# Side-chain replacements in an antibody Fv against a DUF2442 domain-containing protein

The target is a bacterial DUF2442 domain-containing protein: MLKVKKVQPNRNLTLNVELSDGRVGAFDMKPFVNKGVFVVLHDYDNFKKVRPFLSGVVWDNGADLSADTISCGLLSPNFKHSQDRVTKF

The starting Fv, numbered sequentially along each chain, is: VH: QVQLQQSGAELVRPGTSVKVSCKASGYTSASRYMEWIKQRPGQGLEWIGVISVSSGETNYNEKFRVKATLTADKSSSTAYMQLSSLTSDDSAVYFCARQLLFYWGQGTLVTVSA VL: DIVMTQAAPSVPVTPGESVSISCRSSKSFVDSNGDTQLFWFLQRPGQSPQVLIYRVSERHSGVPDRFSGSGSGTAFTLRISRVEAEDVGVYYCMQQYDDTYTFGSGTRLEIK

Backbone model:
């Protein structure tokens, strides 16, 4: 099962994420913070209070994102995967 | 504010199973996790486990992994806990809680009696 | 596994005075963001537990400022100033770590 292993909040309302399959990248929360339960996360004092929980992440107010949602939106995941696809020349 | 309504008291025999419910209502935060907590008469609190009512993902206190089975129905915002192979040690009040234990149900008394 | 210990099973207090309730953990439970998820609950007679303090020292909404939490590492304290009759009940500390929760054994506050 895919899991979020580490999450670090950034002041620009992105999350630096490490997934259990080795991917590392950023997830942009800005599209989410205008919607319902995520609206309070515009305030960085709320946004920074995030941690891995079950397979995803949770904030103190109980808002959550699944590992699948984070995986699908992960920006430019790098390190092991992108280097393996470089053309041989 | 979320309100948690639990099912009524149960009087059951040893060796049977019981299923208790917890329904969430009212406008709430995004919290999709339901926690379950045991309290024996005159005793302290024990965390049983958690379920995501949206995905069905669970995590259990290892002490309860065989005893308790957590399920949920997303469409009715209801979580369930089944307790199997009941003994007198299972006689307790069982609470559900939401938003990482910030909101609690009223408790369900389970009495296991021959 | 983290064990949460509340050494005093009960504490008597005279209304209007202050009291401190202690909680110790068997080891540190600081998460990857440097946060300590330490809670204090009150369970009044015949009621469900209610949260008073979270993140060691932050009061939950509606909790009077006469309740305060402190501590670090493995030792934590709930202080109740100007104790009132409605403060009677059992106080539990609780930790959250590694997707699990562990309660202390509870400390009963008794009015004398």
């Amino acid at each position: 099962m895919l899991k979020v292993k580490k999450v670090q909040p950034n002041r620009n309302l992105t999350l630096n994420v490490e997934l259990s399959d080795g991917r590392v990248g950023a997830f942009d929360m800005k599209p989410f913070v205008n919607k319902g339960v995520f609206v309070v996360l515009h305030d960085y004092d709320n946004f920074k209070k995030v941690r891995p929980f079950l397979s995803g992440v949770v904030w103190d107010n109980g808002a959550d994102l699944s590992a699948d949602t984070i995986s699908c939106g992960l920006l430019s995941p790098n390190f092991k995967h992108s280097q393996d696809r470089v053309t041989k020349f | 504010q979320v309100q948690l309504q639990q099912s009524g008291a149960e009087l059951v025999r040893p060796g049977t199973s019981v299923k208790v419910s917890c329904k969430a209502s009212g406008y709430t935060s995004a919290s999709r996790y339901m926690e379950w907590i045991k309290q024996r008469p005159g005793q302290g609190l024990e965390w049983i486990g958690v379920i995501s009512v949206s995905s069905g993902e669970t995590n259990y206190n290892e002490k309860f992994r065989v005893k308790a089975t957590l399920t949920a129905d997303k469409s009715s915002s209801t979580a369930y806990m089944q307790l199997s192979s009941l003994t007198s040690d299972d006689s307790a009040v069982y609470f559900c809680a939401r938003q990482l234990l910030f909101y609690w149900g009223q408790g369900t008394l389970v009495t296991v009696s021959a | 596994d983290i064990v949460m210990t509340q050494a005093a099973p009960s504490v008597p207090v005279t209304p209007g005075e202050s009291v401190s309730i202690s909680c110790r953990s068997s080891k540190s439970f600081v998460d990857s963001n440097g946060d300590t998820q330490l809670f204090w609950f009150l369970q009044r007679p015949g009621q469900s537990p209610q949260v008073l303090i979270y993140r060691v020292s932050e009061r939950h909404s509606g909790v009077p400022d006469r309740f305060s939490g402190s501590g670090s590492g493995t030792a934590f304290t709930l202080r109740i100033s100007r104790v009132e009759a409605e403060d009677v009940g059992v106080y539990y500390c609780m930790q959250q770590y590694d997707d699990t929760y562990t309660f202390g054994s509870g400390t009963r506050l008794e009015i004398k």

All structures and binding changes are computational predictions, unconfirmed by measurement.

## 1. Heavy Glu57Gly and light Tyr101Arg

The starting Fv is the first template. Heavy Glu57Gly removes a CDR-H2 side chain that lies against target Leu54 and hydrogen-bonds to Ser55, while light Tyr101Arg replaces a CDR-L3 ring grazing target Phe53. The pair is a predicted loss for binding. Heavy Gly57 keeps no stable contact, and light Arg101 brings positive charge near target Arg51; either could be responsible.

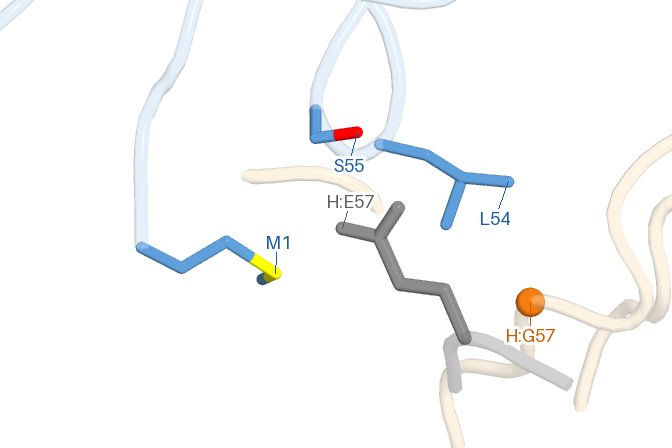
Heavy Glu57Gly beside target Met1, Leu54 and Ser55, with the old side chain gray, the new orange and target residues blue. Only one of the repeated predictions is pictured each time, with dashes for its possible hydrogen bonds; the description keeps to bonds found in a majority of the models.

## 2. Light Arg55Tyr

Light Arg55, in CDR-L2, forms a salt bridge with target Asp60, rests against Lys49 and lies near the similarly positive Arg51. Under Arg55Tyr, predicted affinity moves sharply downward. The complex cannot be modelled reliably, but the salt bridge plausibly outweighs the nearby repulsion.

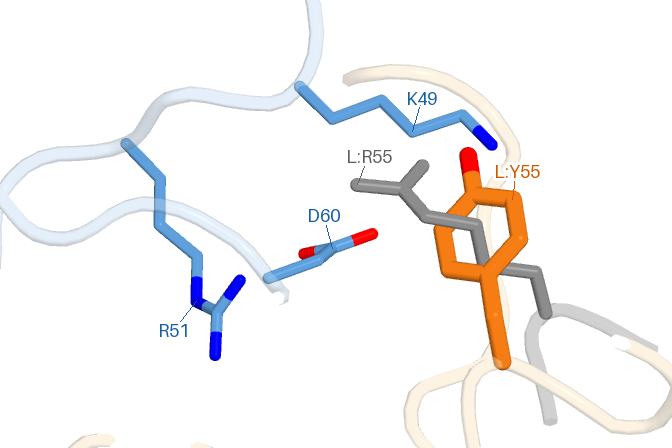
Light Arg55Tyr with target Lys49, Arg51 and Asp60.

## 3. Heavy Thr58Ile and light Arg55Tyr

This candidate pairs light Arg55Tyr with heavy Thr58Ile, at a CDR-H2 position skimming target Leu54. Its computed affinity probably sinks far below the template's. Again no dependable structure emerges, and the isoleucine apparently cannot compensate for losing the arginine.

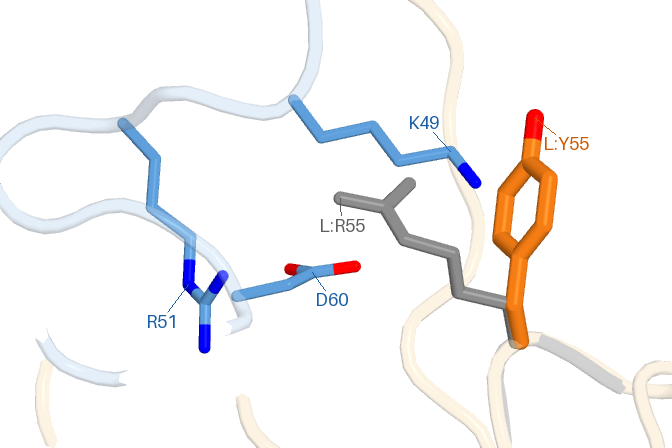
Light Arg55Tyr, laid onto the earlier design's pose, with target Lys49, Arg51 and Asp60.

## 4. Light Asp31Ala and Tyr54Trp

Light Asp31 in CDR-L1 just reaches target Arg51, and light Tyr54 in the framework just reaches target Asp60. Asp31Ala with Tyr54Trp is a large predicted loss for binding. The binding geometry is uncertain, so neither the lost charge nor the added bulk can be singled out.

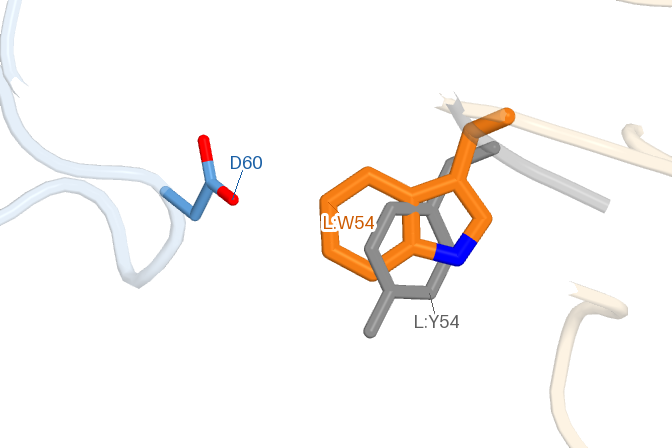
Light Tyr54Trp with target Asp60.

## 5. Heavy Ser31Gly and light His60Phe

Heavy Ser31 in CDR-H1 sits against target Gly62, whereas light His60 in CDR-L2 has no lasting contact. Under Ser31Gly and His60Phe, modelled affinity moves downward. Heavy Gly31 only brushes target Gly62 and Ala63, and light Phe60 remains unengaged. Looser packing or greater loop flexibility may outweigh a new hydrogen bond from light Ser32 to target Gln8.

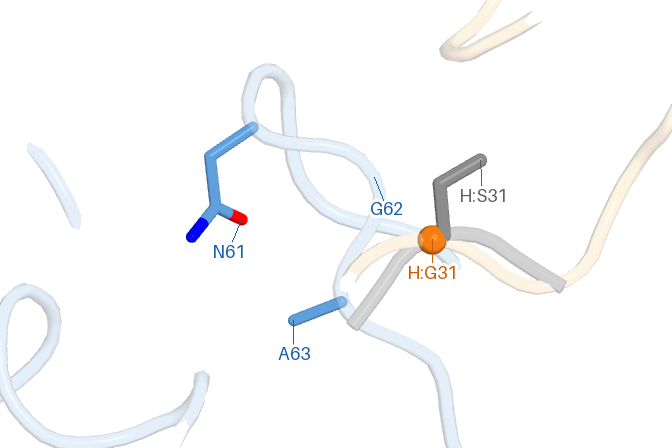
Heavy Ser31Gly with target Asn61, Gly62 and Ala63.

## 6. Heavy Tyr33Phe

Heavy Tyr33 in CDR-H1 lies against target Phe53, Leu54, Val58 and Asp64, hydrogen-bonding to the last. The Tyr33Phe candidate's predicted affinity probably rises above the template's, making it the new template. Phenylalanine keeps the packing without the bond, and heavy Ala30 gains contact with target Gly62. Burying a hydroxyl beside this largely nonpolar patch may cost more than its bond returns.

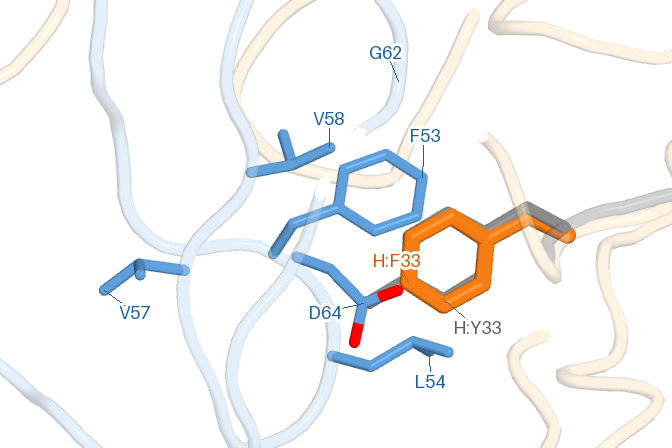
Heavy Tyr33Phe with target Phe53, Leu54, Val58 and Asp64.

## 7. Light Asp31Glu and Asp99Ser

Light Asp31 grazes target Arg51, while light Asp99 in CDR-L3 contacts target Phe53 and Leu54 and bonds to the latter's backbone. Asp31Glu with Asp99Ser is a predicted gain for binding, and both enter the template.

Light Ser99 retains the backbone bond, and light Glu31 lightly touches target Arg51 and Pro52. Light Asn33 gains contacts with target Val7 and Gln8, as does light Asp35 with target Arg51. Removing charge beside nonpolar residues and resettling CDR-L1 could each contribute.

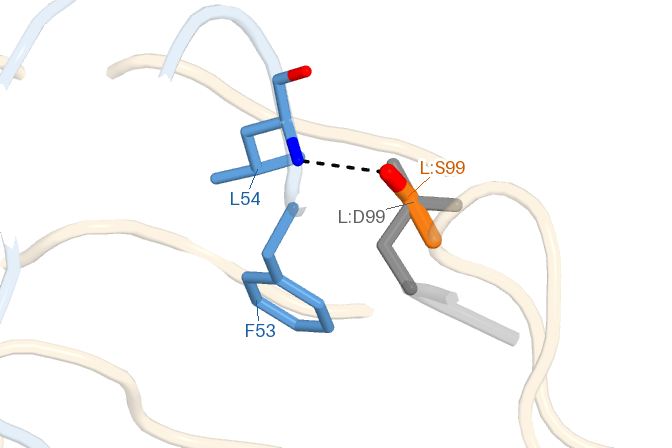
Light Asp99Ser with target Phe53 and Leu54.

## 8. Light Gln96Glu

Light Gln96 in CDR-L3 hydrogen-bonds to target Arg51 and touches Phe53. Under Gln96Glu, predicted affinity does not move appreciably, and the template stays. The glutamate forms a salt bridge with target Arg51, but CDR-L1 trades its recently gained contacts for others. That exchange, or the cost of burying a charge, may cancel the benefit.

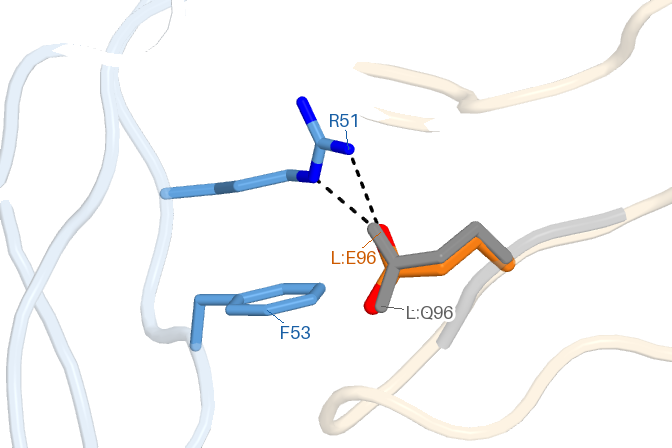
Light Gln96Glu with target Arg51 and Phe53.

## 9. Heavy Leu100Val

Heavy Leu100 in CDR-H3 rests on target Phe53 and Val58. The Leu100Val candidate's computed affinity probably stays level with the template's, so leucine is retained. The shorter valine only skims target Arg51 and Phe53, but new contacts, including a bond from heavy Gln99 to the target Asp60 backbone, may compensate.

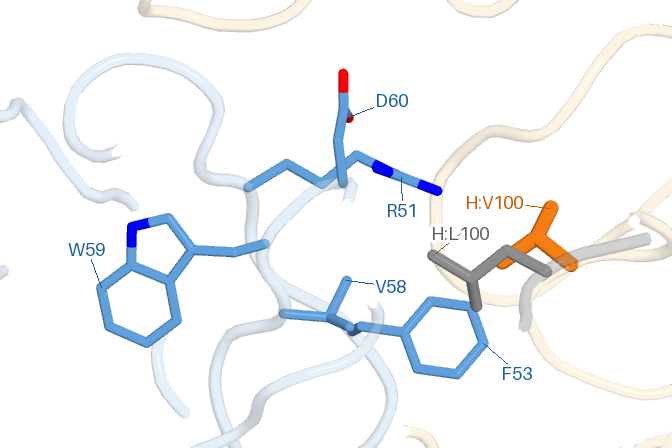
Heavy Leu100Val with target Arg51, Phe53, Val58 and Asp60.

## 10. Light Asp98Phe

Light Asp98 in CDR-L3 makes marginal contact with target Lys3. Asp98Phe is a predicted loss for binding. The ring settles against target Pro52, while light Asn33, Asp35 and Arg55 lose packing contacts. The added nonpolar surface seemingly cannot repay these losses and the removal of an acid near the lysine.

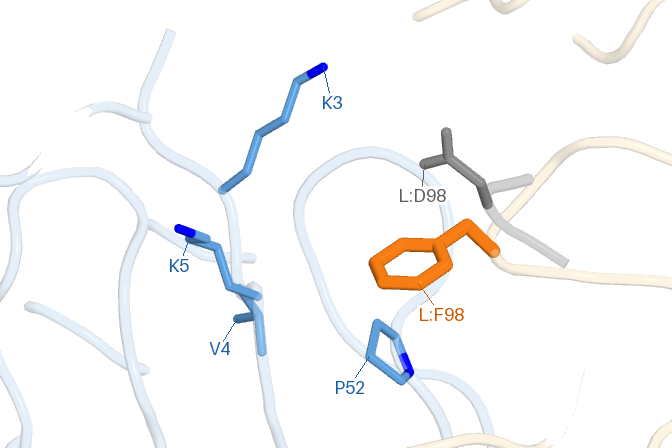
Light Asp98Phe with target Lys3, Val4, Lys5 and Pro52.

## 11. Heavy Gln99Leu and light Glu31Asp

Heavy Gln99 in CDR-H3 lies against target Asn61, and light Glu31 brushes target Arg51 and Pro52. Under Gln99Leu and the reversion Glu31Asp, expected affinity moves downward. The leucine still meets target Asn61 and the aspartate still grazes Arg51, but heavy Ala30 loses contact with target Val37, Asn61 and Ala63. This indirect loss may matter, though it cannot be assigned to either replacement.

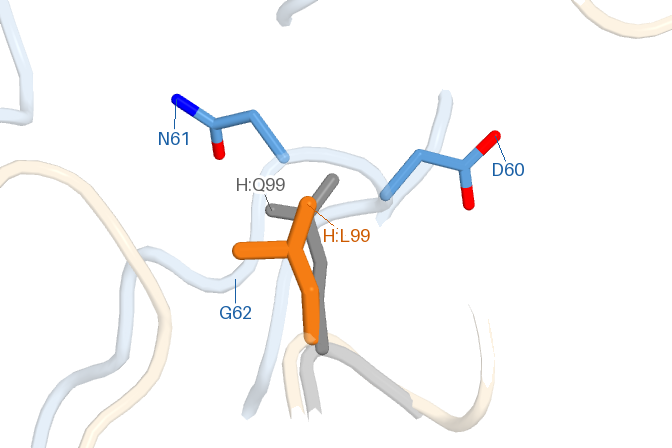
Heavy Gln99Leu with target Asp60, Asn61 and Gly62.

## 12. Heavy Phe33Trp

Heavy Phe33 covers target Phe53, Leu54, Val58 and Asp64. The Phe33Trp candidate's predicted affinity probably sinks below the template's. Tryptophan reaches the same residues, but packing is lost between heavy Val50 and target Phe53, and between light Arg55 and target Asp60. The larger ring may disturb the surrounding fit.

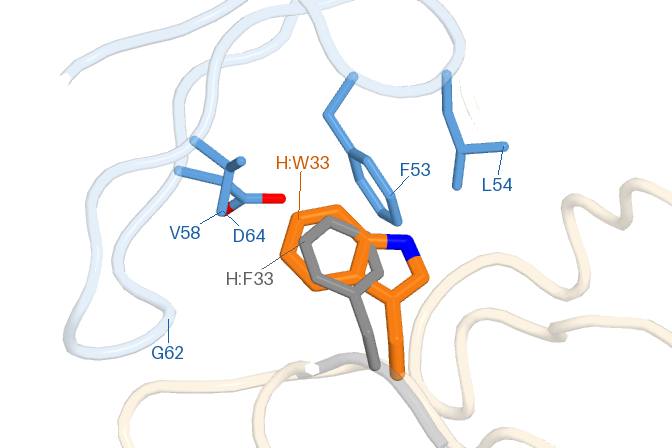
Heavy Phe33Trp with target Phe53, Leu54, Val58 and Asp64.

## 13. Heavy Ser52His and light Gln96Glu

Heavy Ser52 in CDR-H2 scarcely reaches target Leu54, and light Gln96 hydrogen-bonds to target Arg51. Ser52His with Gln96Glu is a predicted gain for binding, and both join the template. The histidine hydrogen-bonds to target Asp64, while the glutamate forms a salt bridge with target Arg51. Because Gln96Glu alone is neutral on the same template, the histidine likely supplies the gain, by itself or together with the glutamate.

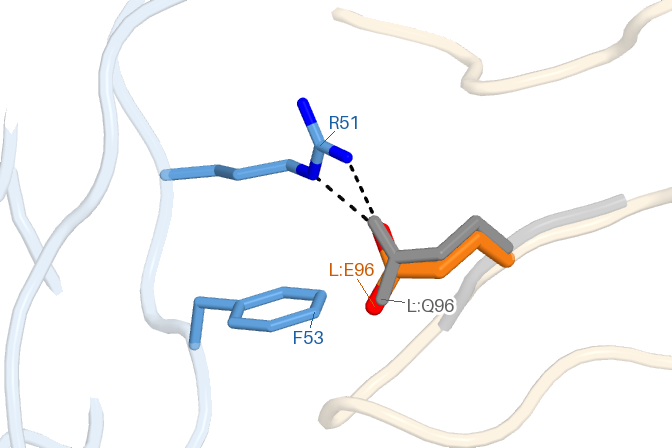
Light Gln96Glu with target Arg51 and Phe53.

## 14. Light Ser99Phe

Light Ser99 touches target Phe53 and Leu54 and bonds to the latter's backbone. Under Ser99Phe, modelled affinity moves steeply downward. The ring adds contact with target Pro52, but the backbone bond disappears, along with some CDR-L1 contacts and the template's salt bridge from light Asp98 to target Lys3. Bulk here appears to displace useful polar interactions.

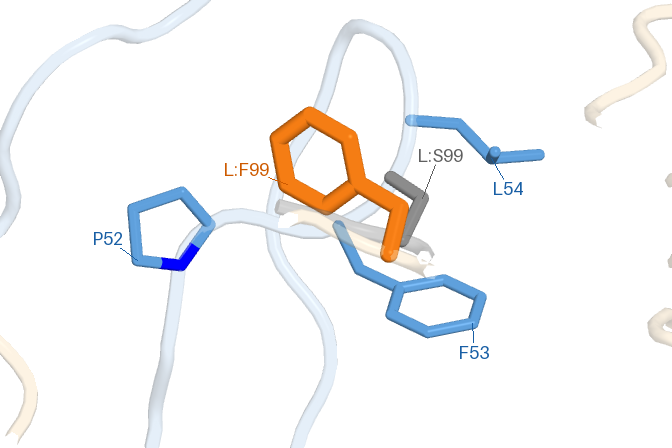
Light Ser99Phe with target Pro52, Phe53 and Leu54.

## 15. Light Asn33Thr and Asp35Leu

In CDR-L1, light Asn33 hydrogen-bonds with target Gln8 and Val50, and light Asp35 skims target Lys48 and Lys49. With Asn33Thr and Asp35Leu, predicted affinity probably stays level, and the template is unchanged. The threonine rests on target Gln8 and the leucine on target Lys49, so packing may offset the lost bonds.

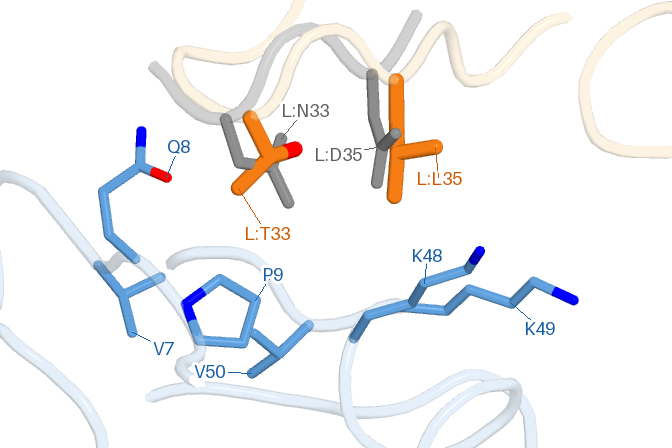
Light Asn33Thr and Asp35Leu with target Gln8, Lys48, Lys49 and Val50.

## 16. Heavy Phe33Tyr and His52Pro

Heavy Phe33 covers the patch around target Phe53, and heavy His52 bonds to target Asp64. Phe33Tyr with His52Pro is a large predicted loss for binding. The tyrosine contacts only target Phe53 and the proline merely grazes Leu54, so neither engages target Asp64. Since tyrosine covers the whole patch in the starting Fv, proline may also be distorting the site.

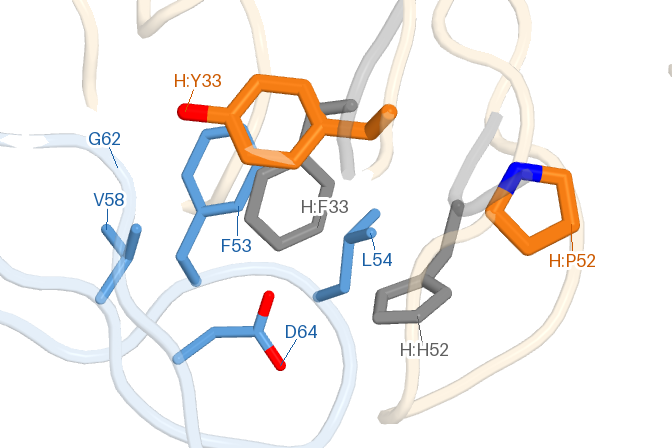
Heavy Phe33Tyr and His52Pro with target Phe53, Leu54, Val58 and Asp64.

## 17. Light Asp35Asn and Ser99Tyr

Light Asp35 lies at the edge of target Lys48 and Lys49, and light Ser99 bonds to the target Leu54 backbone. Under Asp35Asn and Ser99Tyr, predicted affinity moves far downward. The asparagine stays peripheral, the tyrosine hydrogen-bonds to target Lys3, and light Glu31 gains a salt bridge with target Arg51. However, the backbone bond and the light Asp98 salt bridge vanish, as with Ser99Phe, suggesting that the aromatic ring is again the problem.

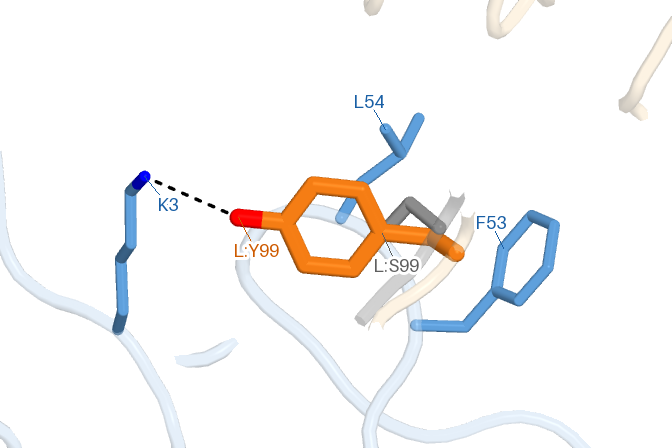
Light Ser99Tyr with target Lys3, Phe53 and Leu54.

## The final design and what the target favors

Candidate 13 is the best overall, carrying heavy Tyr33Phe and Ser52His with light Asp31Glu, Gln96Glu and Asp99Ser. Its interface is confidently modelled, and it is predicted to bind far better than the starting Fv.

Its sequence is: VH: QVQLQQSGAELVRPGTSVKVSCKASGYTSASRFMEWIKQRPGQGLEWIGVIHVSSGETNYNEKFRVKATLTADKSSSTAYMQLSSLTSDDSAVYFCARQLLFYWGQGTLVTVSA VL: DIVMTQAAPSVPVTPGESVSISCRSSKSFVESNGDTQLFWFLQRPGQSPQVLIYRVSERHSGVPDRFSGSGSGTAFTLRISRVEAEDVGVYYCMQEYDSTYTFGSGTRLEIK

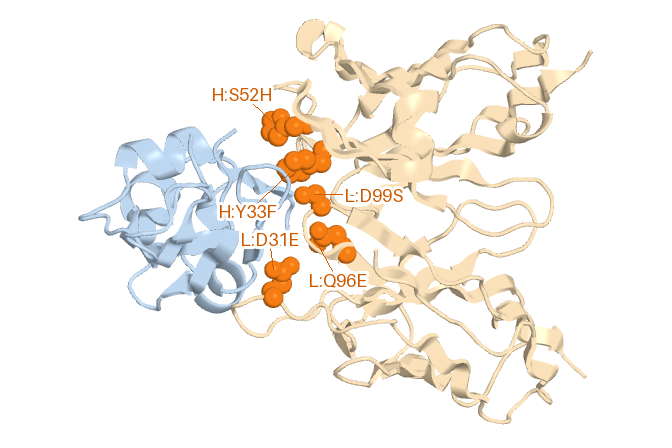
The final complex, with the target pale blue, the binder pale orange and side chains that differ from the start as orange spheres.

The predictions favor nonpolar cover for target Phe53, Leu54 and Val58, with phenylalanine preferred over tyrosine or tryptophan at heavy 33, and leucine or valine at heavy 100. Around this core they favor matched polar partners: heavy Arg32 and His52 for target Asp64, heavy Glu57 for target Ser55, light Arg55 for target Asp60, and light Asp98 for target Lys3. Target Arg51 accepts glutamate or glutamine at light 96, while light 99 suits a small residue that bonds to the target Leu54 backbone.

They disfavor the aromatic replacements tried at light 55, 98 and 99 and, on the weaker evidence of paired replacements, glycine at heavy 31 or 57 and proline at heavy 52.